# Shaping a minibinder against a DUF6697 domain

The binder covers an exposed β-strand on its target, a DUF6697 domain-containing protein from Betaproteobacteria, along with the loop that follows the strand and the end of a neighboring helix. This surface offers backbone groups for hydrogen bonding amid nonpolar and charged side chains.

Target sequence: MKAIDDLVIGELYTHDFICKTFGGDAKSGTYLPQSQQTILCGCFTNTMNPEAPDVVLVGGGPRIMRKAEKLAAQGGAIPIFMKQGTNQWEYMGKYEFIKLSKNPADFESKAIAADRNDVAAALFFHPI

Starting binder, 90 residues: MGEAYKRLREELKKYDPQQLDKDTVQKLVDKGQKAIVKEFGGDPDKFTAKVKKVTVNKKGIATIEIEFINKKNPKDKFLEILAFDLEKLQ

Modelled complex:
């Protein structure tokens, strides 16, 4: 029985639980925890990404962008968690990756709305 | 997902994933050029779509990198990276 299959949409989980369940570099930070060549899940805040999980703004830093590009290369669906408080991550279900857009028309107004000047792309997802 | 995405997905599903390459996908993008540019690149009268890279992984996910280039100002360009699950949708 896999712990990932036991996740309940709407339930809150701790960061330690996410790290233990998914592994990889989740302890180093959130965003797109990764093990080797696989993005394992998404961990976002509405403060940084008001339209997450549907739209996730991607900063221009090379490590941040490289993870987004890795997700694009792997495709498919990932579990997404949204931060609701200190050490409280709400499971939102699995979301299918659709596109990584570097078209300014797809992210500039959203970046302004999020009070961010570091955005260079956007990830687009649909729930499944 | 917009209609151009869905249409391109249906065209891609007609191919053996091992047969997808840059030139093949470029022909499919060219067939839907206006709709694809309108959905991803902006004004179809100003931008063209050039397929830069196609990869297909072991799980049957095709990743297509499309560069949209302003015809009158080639420095005005951007990249869209689209993923298509060709086996999961069959």
């Amino acid at each position: 029985m896999k712990a990932i299959d036991d996740l309940v949409i709407g339930e809150l989980y701790t960061h330690d639980f996410i790290c233990k369940t998914f592994g990889g570099d989740a302890k180093s930070g959130t965003y797109l925890p990764q093990s080797q060549q696989t993005i394992l899940c998404g961990c976002f805040t509405n403060t940084m990404n008001p339209e997450a999980p549907d739209v996730v703004l991607v900063g221009g830093g090379p490590r941040i962008m490289r993870k987004a590009e890795k997700l694009a290369a792997q495709g498919g669906a990932i579990p997404i968690f949204m931060k609701q408080g200190t050490n409280q991550w709400e499971y939102m279900g699995k979301y299918e990756f659709i596109k990584l857009s570097k078209n300014p028309a797809d992210f500039e107004s959203k970046a302004i709305a999020a009070d961010r000047n570091d955005v260079a792309a956007a990830l687009f997802f649909h729930p499944i | 997902m917009g209609e151009a995405y869905k249409r391109l997905r249906e065209e891609l599903k007609k191919y053996d994933p091992q047969q997808l390459d840059k030139d093949t996908v470029q022909k499919l993008v060219d067939k839907g050029q206006k709709a694809i540019v309108k959905e991803f690149g902006g004004d179809p009268d100003k931008f063209t779509a050039k397929v830069k890279k196609v990869t297909v992984n072991k799980k049957g996910i095709a990743t297509i990198e499309i560069e949209f280039i302003n015809k009158k100002n080639p420095k005005d360009k951007f990249l869209e990276i689209l993923a298509f699950d060709l086996e999961k949708l069959q």

The binder's third strand pairs with the target, its L79, I81 and A83 making backbone hydrogen bonds to target K102, L100 and I98, respectively. All structures and outcomes here are computed, not measured, and real binding may differ. Each trial alters the parent, the best design so far, and its changes carry forward only if the variant becomes the new parent.

## Trial 1: G41L + N57Y + E80L

What happens when three binder positions become more hydrophobic? G41L + N57Y + E80L is predicted to impair binding severely.

In the parent, N57 hydrogen-bonds to the backbone of target Q74, G41 grazes target N103, and E80 makes a salt bridge to target K99 and a hydrogen bond to target S101. Leucine can make neither of those last bonds, but the variant cannot be placed reliably, so the cause stays open.

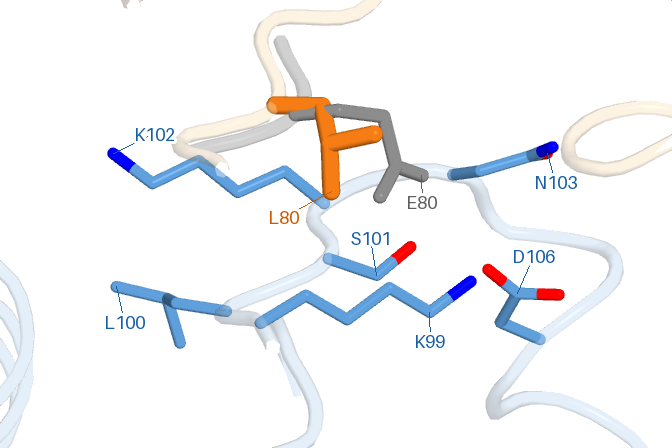
E80L laid onto the parent's pose beside target K99 to N103, with the old side chain gray, the new one orange and target residues blue. In every panel, a dashed line is a polar contact in that particular model; a bond that most other predictions lack is treated as absent in the text.

## Trial 2: F40I + T63V + E80I

How do branched nonpolar side chains fare? F40I + T63V + E80I is superior by the score and becomes the parent.

Binder V63 rests against target A73, replacing threonine's hydrogen bond to the target A72 backbone. Binder I80 lies against target K99 and S101, giving up glutamate's polar bonds but removing a negative charge near target D106. Either change could help. Binder I40 only brushes K99, and the backbone bond to target N103 passes to binder G41, while binder I61 settles against target G75.

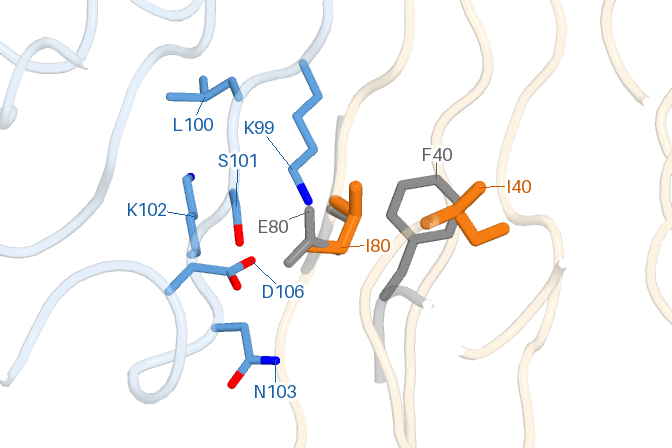
E80I and F40I beside target K99, S101, N103 and D106.

## Trial 3: I40F + T48V + F84I

What if phenylalanine returns alongside two strand changes? I40F + T48V + F84I is predicted to improve binding, and all three carry forward.

Binder F40 regains its contact with target K99 and its backbone bond to target N103, and binder K88 gains a salt bridge to target E96. Binder Y5, G41 and I80 each lose a contact. Positions 48 and 84 make no lasting contact before or after, so the ring is a plausible but unproven contributor.

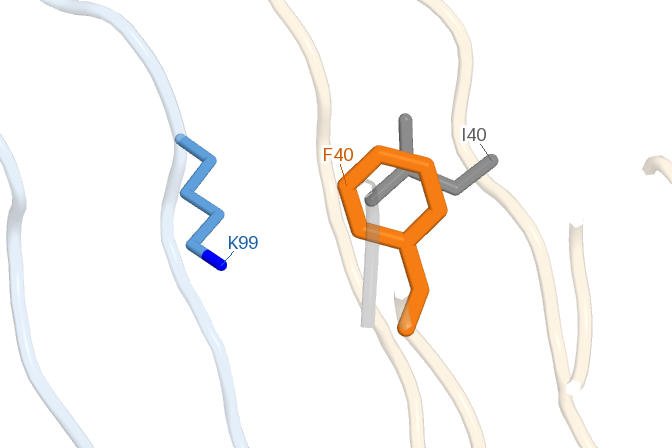
I40F beside target K99.

## Trial 4: L79W + I81E + A83M

Can the residues that pair through their backbones take different side chains? By the score, L79W + I81E + A83M is far inferior.

No dependable pose emerges. The parent's I81 nestles against target A72 and L100, a nonpolar spot where a charge would probably be costly, though added bulk at binder 79 or 83 may also matter.

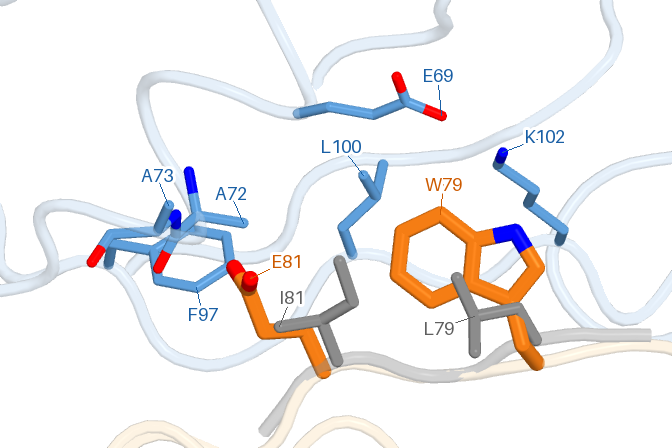
I81E and L79W laid onto the parent's pose near target A72, L100 and K102.

## Trial 5: M1L + A83T + K88L

What do two leucines and a threonine bring? M1L + A83T + K88L is predicted to impair binding greatly.

Binder T83 keeps alanine's contacts and adds hydrogen bonds to the backbone of target F97 and I98. However, binder 88 loses its salt bridge to target E96, binder L82 slips off target K99, and binder residue 1 shifts from target H126 to I98. Extra hydrogen bonds do not guarantee a better design.

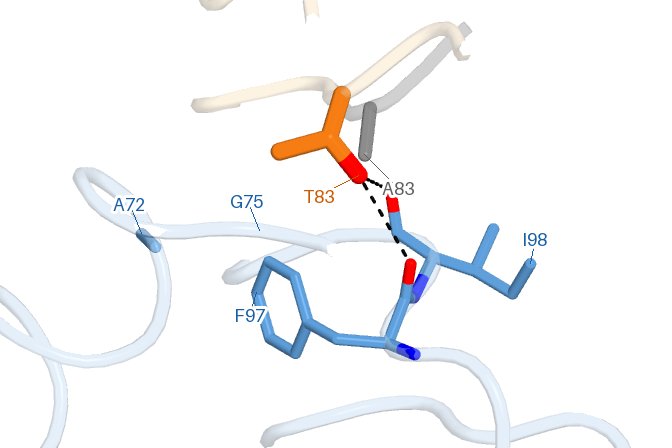
A83T beside target F97 and I98.

## Trial 6: D16P

Does a proline in a binder loop matter? D16P is superior by the score and joins the parent.

Neither residue holds a contact with the target, although binder I80 regains its packing against target K99. Proline restricts the backbone and may steady the loop, but the contacts alone explain little.

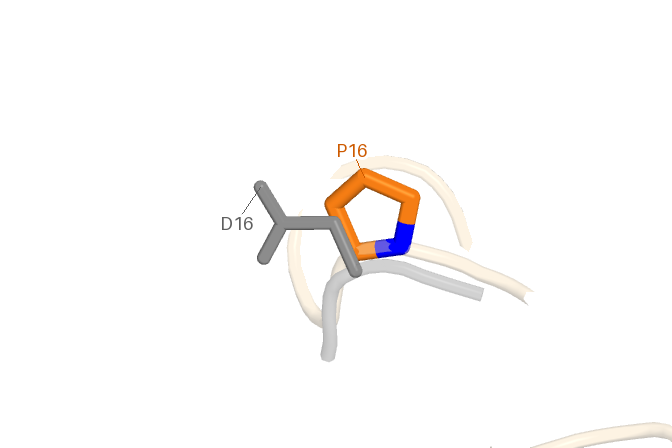
D16P, with no target residue close enough to draw.

## Trial 7: I61R + F78W + L82M

How does the interface respond to longer or larger side chains? I61R + F78W + L82M comes out far inferior by the score.

Where isoleucine only skimmed target G75 and G76, binder R61 bonds to the G75 backbone and forms a salt bridge with target E96. Binder K88 loses its own bridge to E96, suggesting competition. Binder W78 keeps phenylalanine's contacts with target K102 and N103, but binder M82 and F40 do not hold their packing against target K99.

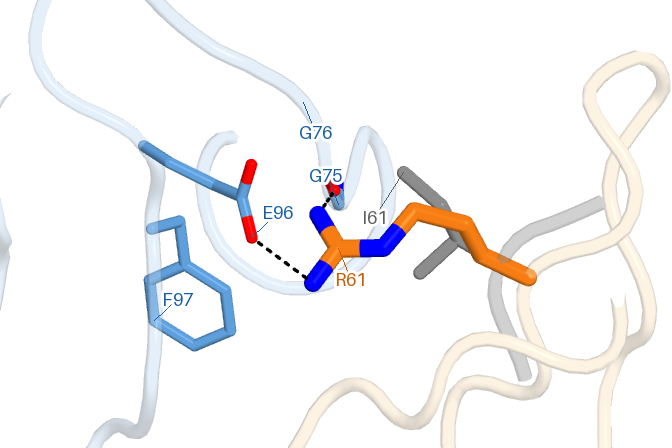
I61R near target G75, G76 and E96.

## Trial 8: A4V + V63T + I80E

Suppose two original polar residues return, together with a helix change: what follows? A4V + V63T + I80E is predicted to impair binding.

Binder T63 hydrogen-bonds to the backbone of target A72 and A73. Binder E80 recovers its bonds to target K99 and S101, but again sits near target D106. That repulsion, or the cost of stripping water from polar groups, may outweigh the bonds. A4V makes no steady contact, yet cannot be ruled out.

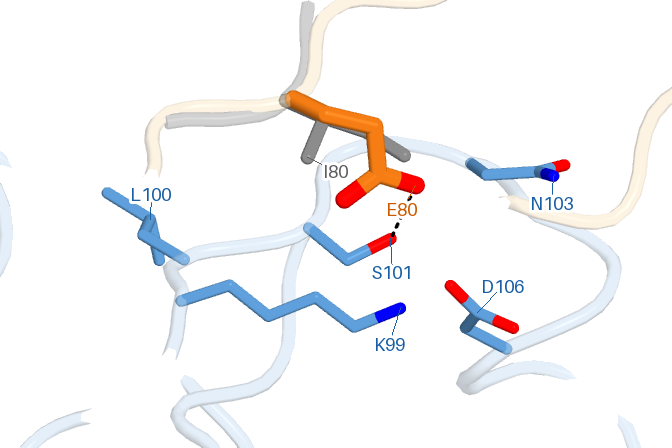
I80E beside target K99, S101 and D106.

## Trial 9: M1S + G41K + F78N

What about polar residues at the edges of the interface? The score rates M1S + G41K + F78N far inferior.

Binder K41 gains a hydrogen bond to target N103. Meanwhile, binder S1 hardly reaches target I98 and H126, which methionine covered, and binder N78 loses the ring's contact with target K102. The lost packing plausibly costs more than the bond returns.

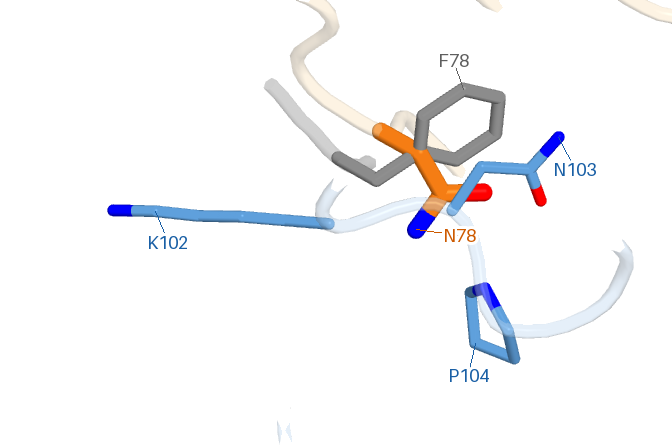
F78N beside target K102, N103 and P104.

## Trial 10: R7K + F47I + E87L

Do changes scattered across a helix, a strand and a loop make a difference? R7K + F47I + E87L is predicted to improve binding, giving a new parent.

None of these binder positions touches the target consistently, before or after. An effect on the binder's own fold is possible, but the contacts offer no explanation.

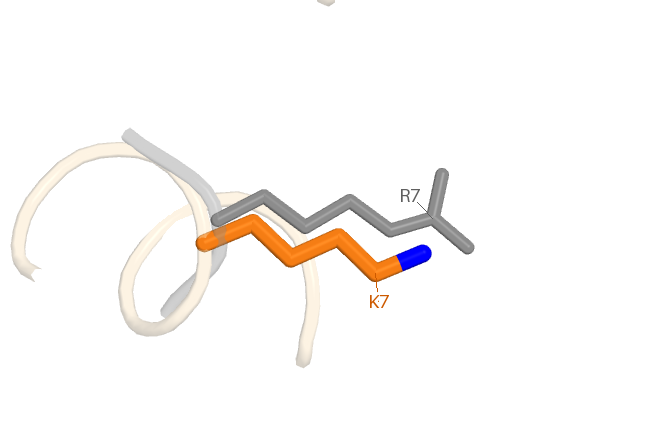
R7K, with no target residue near enough to show.

## Trial 11: A83M

What does methionine at binder 83 do by itself? A83M is predicted to impair binding sharply.

It keeps alanine's backbone bond to target I98 and extends its packing from target F97 to E96 and I98. Yet binder M1 leaves target H126, and binder N57 loses its bond to target Q74. The larger side chain probably nudges the partners out of their close fit.

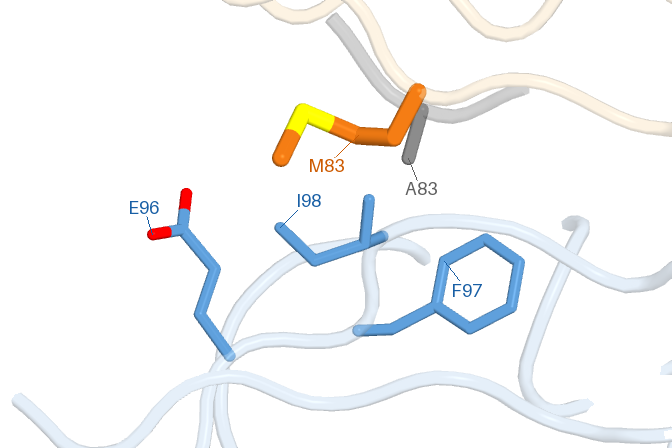
A83M against target E96, F97 and I98.

## Trial 12: F40R + F78Y + I81Y

How do arginine and two tyrosines serve at nonpolar contact positions? F40R + F78Y + I81Y is far inferior by the score.

The variant's placement is uncertain. In the parent, F40 covers target K99, F78 spans target K102 to P104, and I81 fits against target A72 and L100. Arginine might repel K99, or tyrosine might crowd the spot that I81 fills.

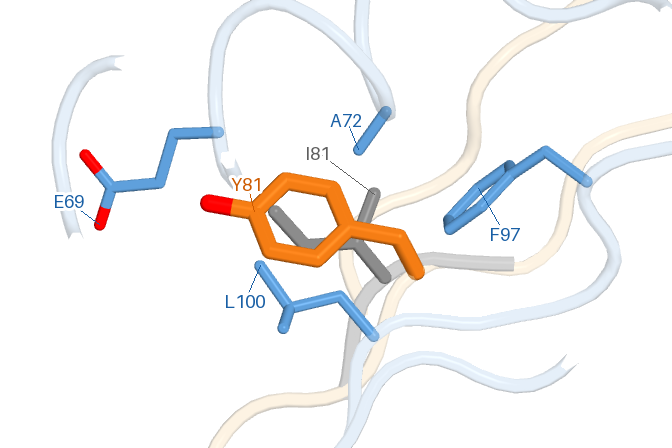
I81Y laid onto the parent's pose near target A72, F97 and L100.

## Trial 13: V29I + I80E + L82I

How does glutamate at binder 80 behave in different company? With V29I + I80E + L82I, binding is predicted to be heavily impaired.

Binder E80 bonds to target S101 and lies near target D106, this time without a salt bridge to target K99. Binder I82 only grazes K99, where leucine packed, and binder 29 has no steady contact. Poorer coverage of that lysine and uncompensated repulsion are likely contributors.

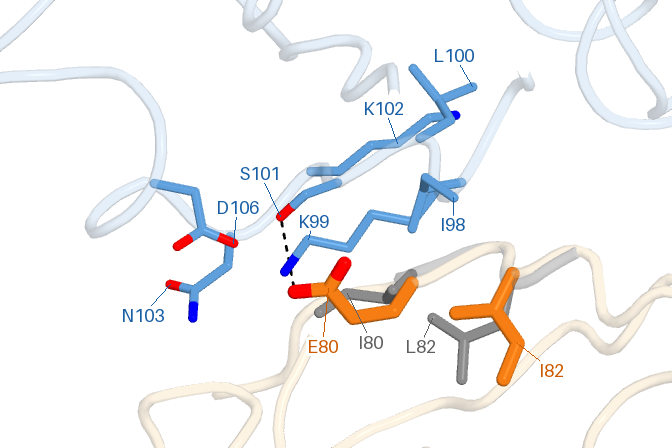
I80E and L82I near target K99, S101 and D106.

## Trial 14: F40Y + K59Y + I81L

Are close chemical relatives interchangeable when a loop lysine also becomes tyrosine? F40Y + K59Y + I81L is inferior by the score.

Binder Y40 reproduces phenylalanine's contacts, and binder 59 still makes no lasting ones. Binder L81 keeps its backbone bond to target L100 but stops packing against it, while binder L82 loses target K99. Isoleucine's particular branching may matter here.

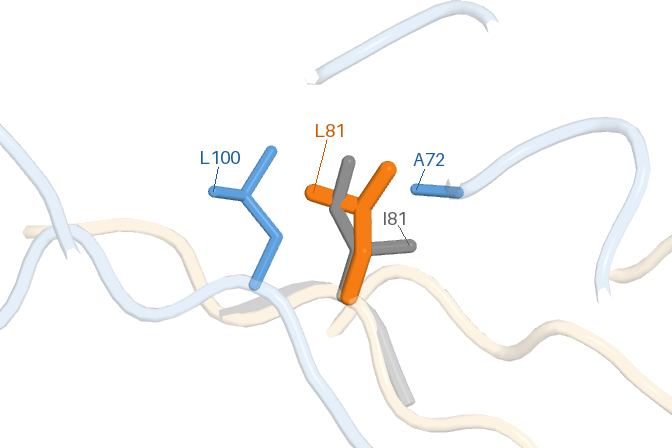
I81L beside target A72 and L100.

## Trial 15: G41P + K59R + K88G

What comes of a helix proline and two replaced lysines? G41P + K59R + K88G is predicted to impair binding strongly.

There is no trustworthy pose to inspect. Proline could distort the binder helix near target N103, and glycine cannot supply the salt bridge that binder K88 made to target E96.

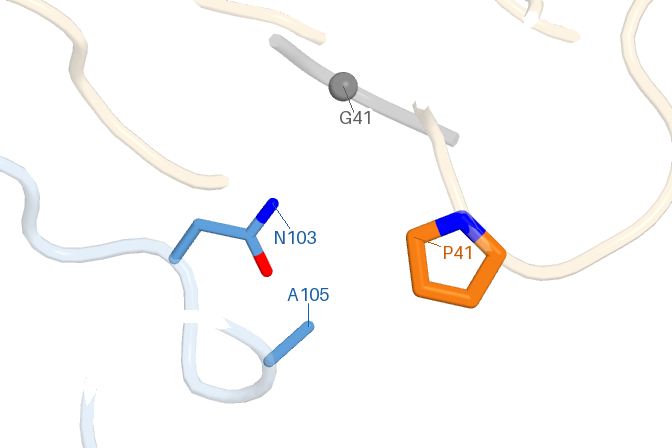
G41P laid onto the parent's pose near target N103 and A105.

## Trial 16: F40W + F78H + L79K

What happens with two different rings and an added lysine? By the score, F40W + F78H + L79K is far inferior.

The complex is too uncertain to assign contacts. Tryptophan may be too large beside target K99, and histidine may cover target K102 to P104 less well than phenylalanine. L79K also puts a positive charge on the residue paired with K102.

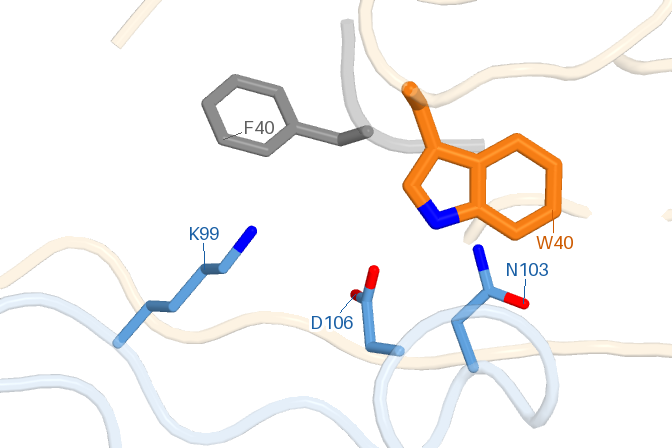
F40W laid onto the parent's pose near target K99, N103 and D106.

## The resulting design

The best design comes from trial 10 and carries R7K + D16P + F47I + T48V + T63V + E80I + F84I + E87L. It is far superior to the start by the score, and its interface is predicted with confidence.

Final sequence: MGEAYKKLREELKKYPPQQLDKDTVQKLVDKGQKAIVKEFGGDPDKIVAKVKKVTVNKKGIAVIEIEFINKKNPKDKFLIILAIDLLKLQ

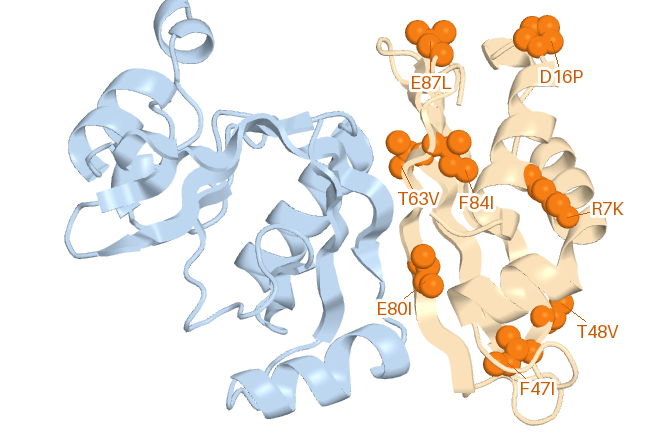
The whole final complex, with the target pale blue, the binder pale orange and side chains that differ from the start as orange spheres.

## What this target wants

The predictions favor a binder strand whose residues 79, 81 and 83 pair with the backbone of target K102, L100 and I98. They favor a small alanine at binder 83 and isoleucine at binder 81, against target A72 and L100.

Around that strand, the preferred contacts are mostly nonpolar: binder F40, I80 and L82 around target K99, binder F78 over target K102 to P104, binder V63 on target A73, and binder M1 on target I98 and H126. Binder N57 and K88 add polar links to target Q74 and E96.

The clearest thing to avoid is bulk at binder 83, where methionine was tested alone. Combined changes also argue, less directly, against charge or a ring at binder 81, glutamate at binder 80, and replacing binder G41 or F78. Throughout, the predictions tend to disfavor new polar bonds that come at the expense of existing packing.